User: The target is a winged helix-turn-helix transcriptional regulator from Candidatus Thiopontia autotrophica: MTDKTEMLLNATEMERVSDVLKAMSHPTRLKILCYLGDQAKTVSDVLASVGTTQSNISQHIETLRKAGVIQSRRVHNKVYCSVDPVEVLPLLSQVKKVFCDNQNEDIDLGIVKMLVV

The starting design is a 64-residue minibinder: SIKKFRKFLKKLKKKYKHDPEARRKIDKILKKLKEMEENGPSEELAIEVVVDFFDLLVYLIENQ

This is the structural model for those sequences.
């Protein structure tokens, strides 16, 4: 019950962290995330802001959605996208724990400043 | 800040000094940070740095 169950959950968590990081590891997808910030935007707004093709934007949004990085919601005839803070924030916390040991510096803050500014 | 991020990467490079692939990935990021200092920051270069950092994290997770 104990050791095998804990090992399976940890392996699943590590695989999920890797999948989310892979989904975010693309210039266009990072631009989408930066544009969204903490707000919901329509797919048309994302397309206009990011400056790629409509087909390309749809593929990137789907990749982010499948990985759980963003969520979408249909309101009438429009689809809104937003970053899922529930998925992203715990991920950044896990990354900090694995690679920063017990460091006092906030690596998450450094990354956020690079993206937000 | 860029300065804090570079300091962190140098500490990380010492931690993984016996992993040539990790060192290569870290050096790639450090080179781009140096380019930002010499030529000025750009959105494209900042995005490349974040992409490279996420690639490094994936590598470390999967090979540790």
């Amino acid at each position: 019950m104990t050791d095998k169950t804990e090992m399976l959950l940890n392996a699943t968590e590590m695989e999920r962290v890797s999948d989310v990081l892979k989904a975010m590891s693309h210039p266009t997808r990072l631009k989408i995330l930066c544009y969204l910030g903490d707000q919901a935007k329509t797919v048309s707004d994302v397309l206009a802001s990011v400056g790629t093709t409509q087909s390309n934007i749809s593929q990137h949004i789907e990749t982010l959605r499948k990985a759980g990085v963003i969520q979408s919601r249909r309101v009438h005839n429009k689809v809104y996208c937003s970053v899922d803070p529930v998925e992203v924030l715990p991920l950044l916390s896990q990354v900090k724990k694995v690679f920063c040991d017990n460091q006092n510096e906030d690596i998450d803050l450094g990354i956020v400043k690079m993206l937000v500014v | 800040s860029i300065k804090k991020f570079r300091k962190f990467l140098k500490k990380l490079k010492k931690k993984y000094k016996h992993d040539p692939e990790a060192r290569r990935k870290i050096d790639k990021i450090l080179k781009k940070l140096k380019e930002m200092e010499e030529n000025g920051p750009s959105e494209e270069l900042a995005i490349e740095v974040v992409v490279d950092f996420f690639d490094l994290l994936v590598y470390l997770i999967e090979n540790q």

Where does it sit?

Reply: The binder's third helix lies across a largely hydrophobic target surface that includes Leu21, Met24, Pro27, Leu30, Val95 and Phe99, with polar contacts to the target's Ser18, Lys22 and Ser25. Its first helix meets target Cys100, Ile107 and Met114. All structures and binding effects here are computed rather than measured, so they may be mistaken.

User: What happens to the binder with lysine in place of Arg24 and glycine in place of Pro41?

Reply: Predicted binding is essentially unchanged. Neither position, in the second helix and a loop respectively, keeps a contact with the target before or after. The starting design remains the parent sequence, the best so far and the base for further mutations.

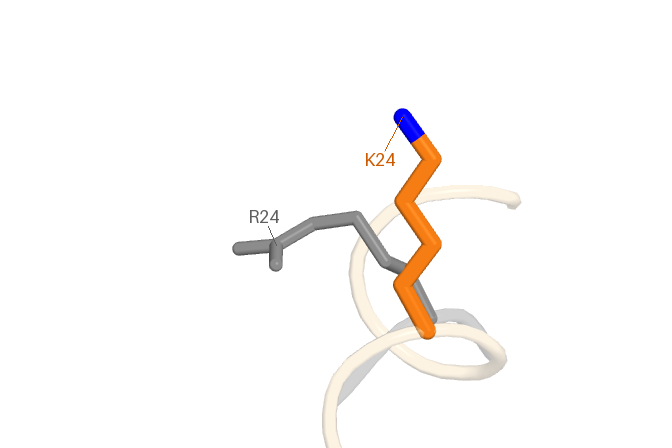
Lysine (orange) in place of Arg24 (gray), with no target residue (blue in these close-ups) near enough to draw. These views use one predicted model apiece and draw its polar contacts as dashes; the description keeps to bonds found in a majority of the models.

User: What about tyrosine in place of Lys15 and arginine in place of Leu57?

Reply: The pair is predicted to impair binding severely, and no reliable pose emerges. Lys15, in the first helix, only grazes target Val98, while Leu57, in the third, rests against target Leu21, Val95 and Phe99. Burying a charge among those hydrophobic residues is the likely problem, although neither mutation is tested alone.

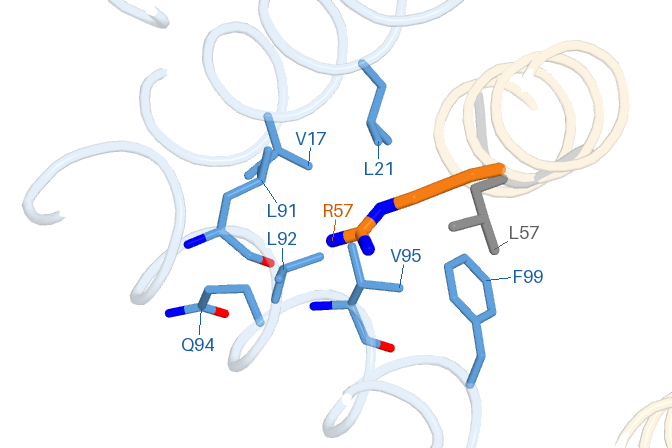
Arginine in place of Leu57, overlaid on the parent pose near target Leu21, Val95 and Phe99.

User: And methionine in place of Ile61?

Reply: This is predicted to impair binding. Near the end of the third helix, Ile61 touches target Met14 and Phe99. Methionine keeps Met14 but trades Phe99 for Val17 and Ser18; the binder shifts, and its Phe8 loses target Ile107. A compact, branched side chain may seat this end better.

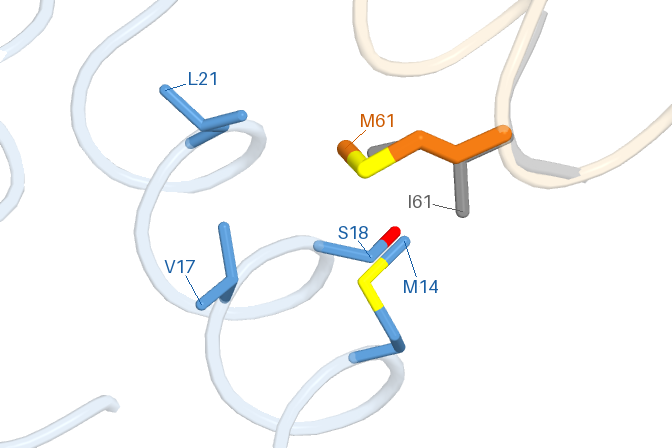
Methionine in place of Ile61 near target Met14, Val17 and Ser18, with the old binder overlaid on the new pose.

User: How about methionine in place of Phe8 and tyrosine in place of Glu43?

Reply: Together they are predicted to improve binding, and both enter the parent sequence. In the first helix, Met8 keeps phenylalanine's contact with target Cys100 but not Ile107. Early in the third, Tyr43 lies against target Lys31, whereas glutamate has no lasting partner. Binder Phe54 also gains target Leu30. A ring against lysine's hydrocarbon stem could help, but the credit cannot be divided.

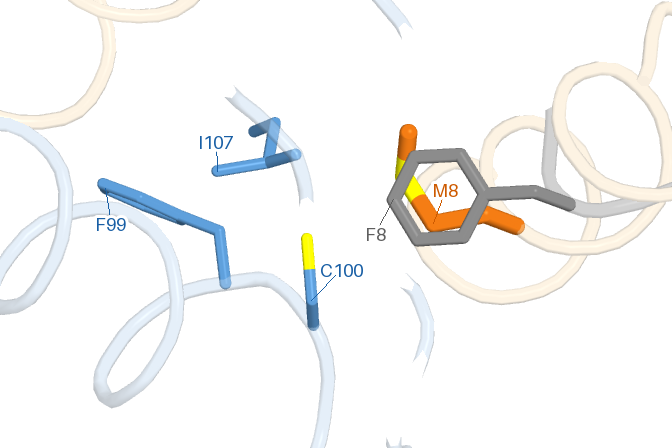
Methionine in place of Phe8, beside target Phe99, Cys100 and Ile107.

User: What does tyrosine in place of Phe53 do?

Reply: It is predicted to impair binding sharply. In the parent sequence, this third-helix ring sits against target Ile107 and Ile111; with tyrosine, the binder cannot be placed with confidence. The added hydroxyl may crowd that surface or lack a hydrogen-bond partner there.

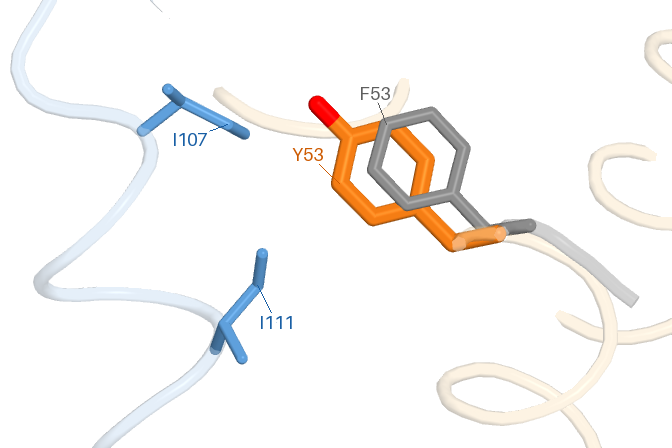
Tyrosine in place of Phe53, with target Ile107 and Ile111.

User: And lysine in place of Glu35?

Reply: Binding is expected to stay about the same, so the parent sequence stands. Neither side chain engages the target from this second-helix position. Binder Val51 and Phe54 lose touch with target Leu30, at no evident cost.

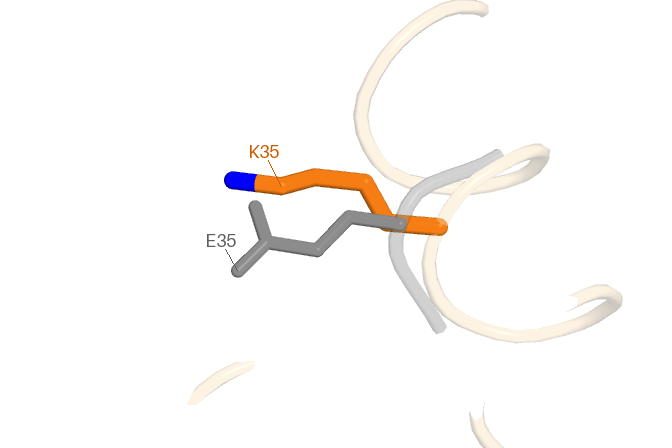
Lysine in place of Glu35, with no target residue close enough to show.

User: What about alanine in place of Phe54?

Reply: The mutation is predicted to impair binding greatly. From the middle of the third helix, Phe54 reaches target Leu21, Met24, Ser25 and Leu30, and the alanine design has no dependable pose. A methyl group presumably leaves a gap at the heart of the interface.

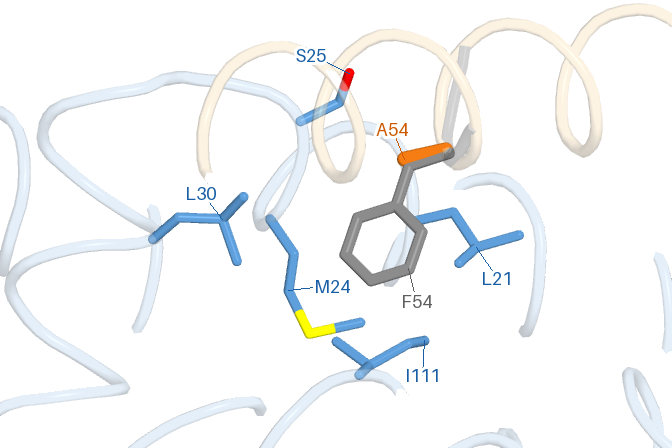
Alanine in place of Phe54, overlaid on the parent pose among target Leu21, Met24, Ser25 and Leu30.

User: How does threonine in place of Phe53 fare?

Reply: It is predicted to impair binding, though less than tyrosine. The ring's contacts with target Ile107 and Ile111 give way to a faint brush with Val112. As the binder moves, its Phe54 loses target Leu30 and its Leu57 loses target Leu21. Both replacements suggest that this position needs a large, wholly nonpolar side chain.

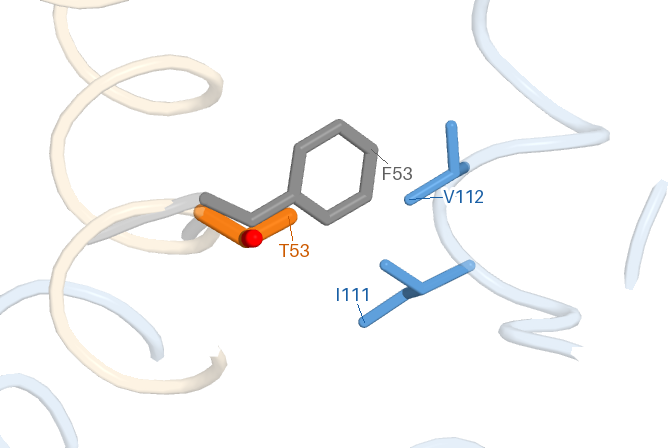
Threonine in place of Phe53 near target Ile111 and Val112, with the old binder overlaid on the new pose.

User: And arginine in place of Lys4?

Reply: Predicted binding hardly changes, and the mutation is not kept. Neither of these positive side chains holds onto the target from the first helix. The pose does move, with binder Ile61 gaining target Val17 and binder Val50 losing target Ile111.

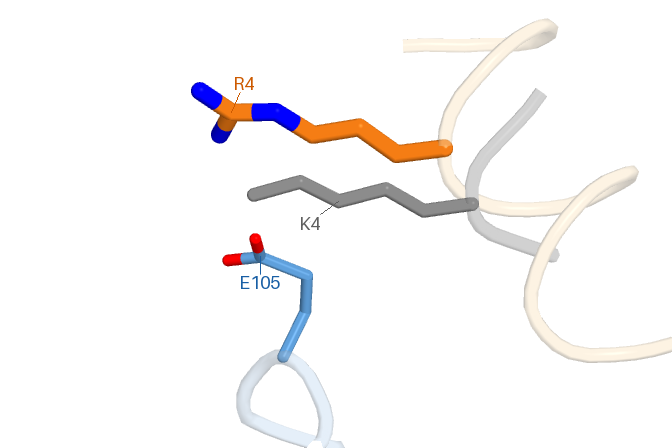
Arginine in place of Lys4, with target Glu105.

User: What about tryptophan in place of both Leu60 and Glu62?

Reply: These mutations are predicted to impair binding heavily, leaving no convincing pose. Late in the third helix, Leu60 touches target Phe99, while Glu62 hydrogen-bonds to target Ser18 and forms a salt bridge with target Lys22. Tryptophan cannot supply that charge, and the bulky rings may not fit; either mutation could be responsible.

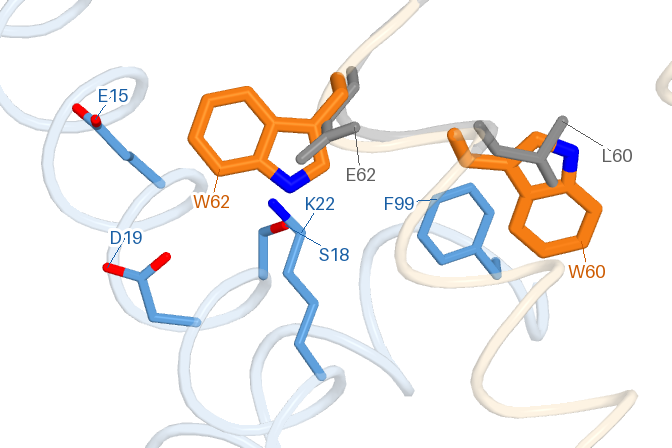
Tryptophan in place of Leu60 and Glu62, overlaid on the parent pose near target Ser18, Lys22 and Phe99.

User: What comes of leucine in place of Val51?

Reply: Leucine is predicted to impair binding. Like valine, it reaches from the third helix to target Ser25, His26, Pro27 and Leu30, but the backbone hydrogen bond to Ser25 disappears. Binder Ile47, Phe54 and Leu57 also lose target Lys31, Ser25 and Phe99, respectively. The extra carbon may hold the helix off the surface.

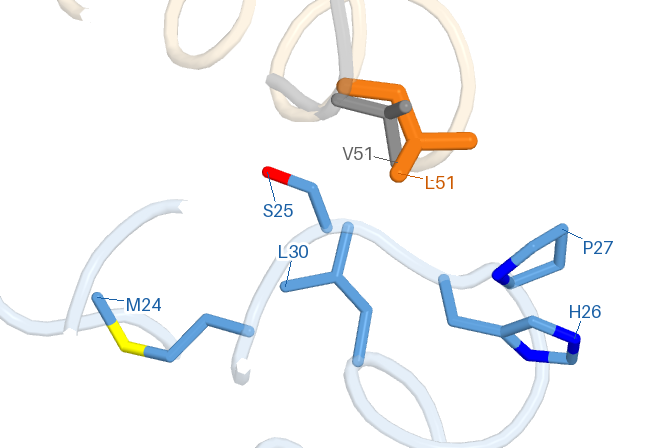
Leucine in place of Val51, beside target Ser25, His26, Pro27 and Leu30.

User: And phenylalanine in place of Ile61?

Reply: That is predicted to impair binding by a wide margin. Isoleucine touches target Met14, Ser18 and Phe99 in the parent sequence, whereas the ring meets only target Val17 in a shifted pose. As with methionine, a longer side chain seems to fit poorly here.

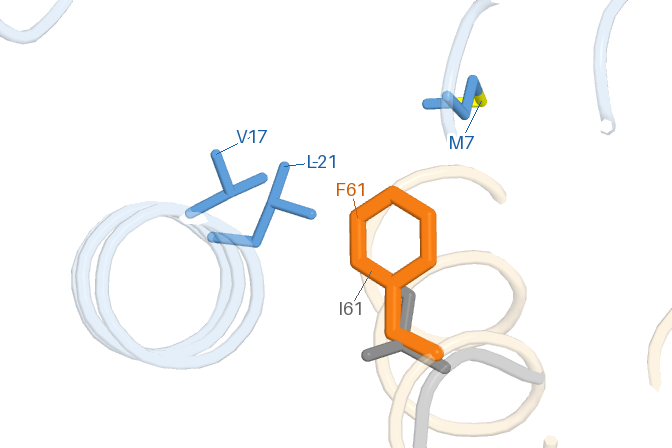
Phenylalanine in place of Ile61 near target Met7, Val17 and Leu21, with the old binder overlaid on the new pose.

User: How about alanine in place of Val49?

Reply: Alanine is predicted to improve binding, and this design becomes the parent sequence. Val49, in the third helix, touches target Met114 in the starting design but by now has no consistent contact, and neither does alanine. Binder Val50, Phe54 and Leu57 even lose target Ile111, Leu30 and Phe99, respectively. The contacts do not explain the gain.

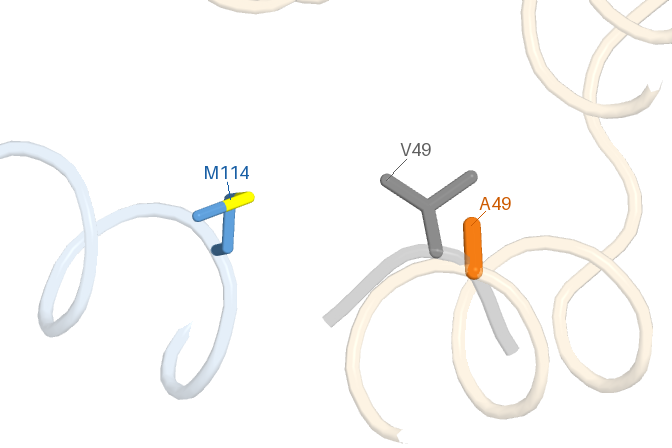
Alanine in place of Val49, with target Met114.

User: What does threonine in place of Val58 do?

Reply: The swap is predicted to impair binding. This third-helix valine rests on target Leu21 and Lys22, and threonine retains only Lys22. The shapes are similar, so the likely cost is putting a hydroxyl where a methyl group suits the nearby leucine.

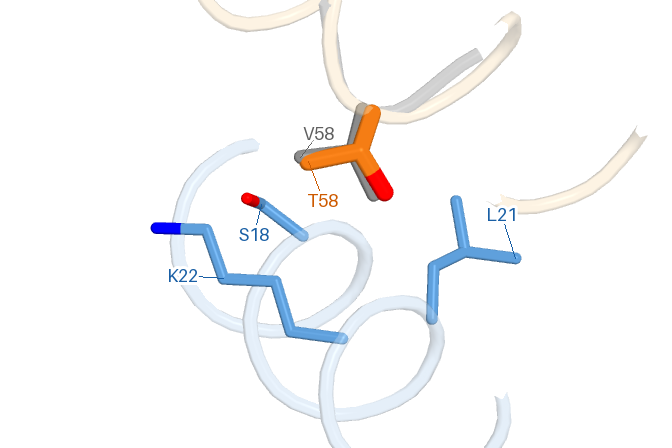
Threonine in place of Val58 near target Ser18, Leu21 and Lys22, with the old binder overlaid on the new pose.

User: And leucine in place of Phe5?

Reply: This mutation is predicted to improve binding and joins the parent sequence. Phe5, in the first helix, no longer holds its starting contacts with target Ile107 and Met114, whereas leucine settles against target Val98 and Phe99. The pose shifts, bringing binder Val50 and Phe54 onto target Val95 and binder Phe53 onto target Phe99. The smaller side chain may allow closer packing across the interface.

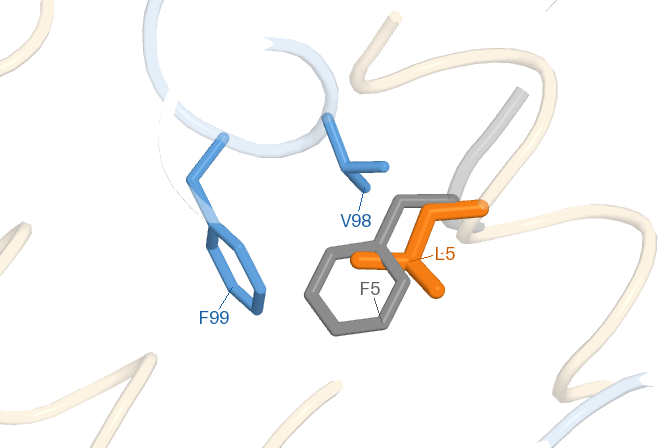
Leucine in place of Phe5 near target Val98 and Phe99, with the old binder overlaid on the new pose.

User: What about isoleucine in place of Val51?

Reply: It is predicted to impair binding severely. Isoleucine keeps target His26, Pro27 and Leu30 but loses both the packing and the backbone hydrogen bond with Ser25, and binder Ile47 loses target Lys31. Leucine also loses that bond, which suggests little room for anything larger than valine.

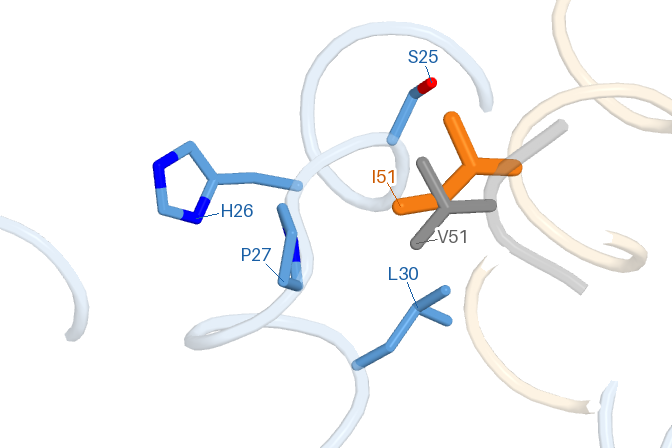
Isoleucine in place of Val51, beside target Ser25, His26, Pro27 and Leu30.

User: Which design comes out best overall?

Reply: The one carrying Leu5, Met8, Tyr43 and Ala49 has a confidently modelled interface and is predicted to bind far better than the start: SIKKLRKMLKKLKKKYKHDPEARRKIDKILKKLKEMEENGPSYELAIEAVVDFFDLLVYLIENQ

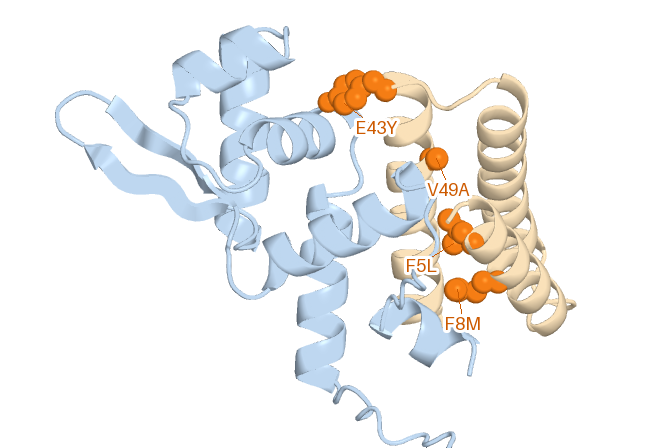
The final complex, with the target pale blue, the binder pale orange and the side chains that differ from the start as orange spheres.

User: What does this target want from a binder?

Reply: The predictions favor a closely fitted hydrophobic face on the third helix. Large nonpolar rings suit its center, with binder Phe53 against target Phe99, Leu109 and Val112 in the final pose, and binder Phe54 against target Leu21, Met24 and Val95. Around them, the binder does best with small Val51 by target Ser25, nonpolar Val58 by target Leu21 and compact Ile61 by target Met14. The first helix adds Leu5 against target Val98 and Phe99, and binder Ala49 also ends up against that phenylalanine.

Evidence from paired mutations is less certain, but it favors hydrophobic Leu57 and Leu60 on the binder, Met8 together with Tyr43, and acidic Glu62 facing target Ser18 and Lys22.

The predictions disfavor lengthening binder positions 51 or 61, removing the rings at 53 or 54, and adding hydroxyl groups, or probably charge, to the hydrophobic face. The mutations tried in the second helix and the following loop make little predicted difference.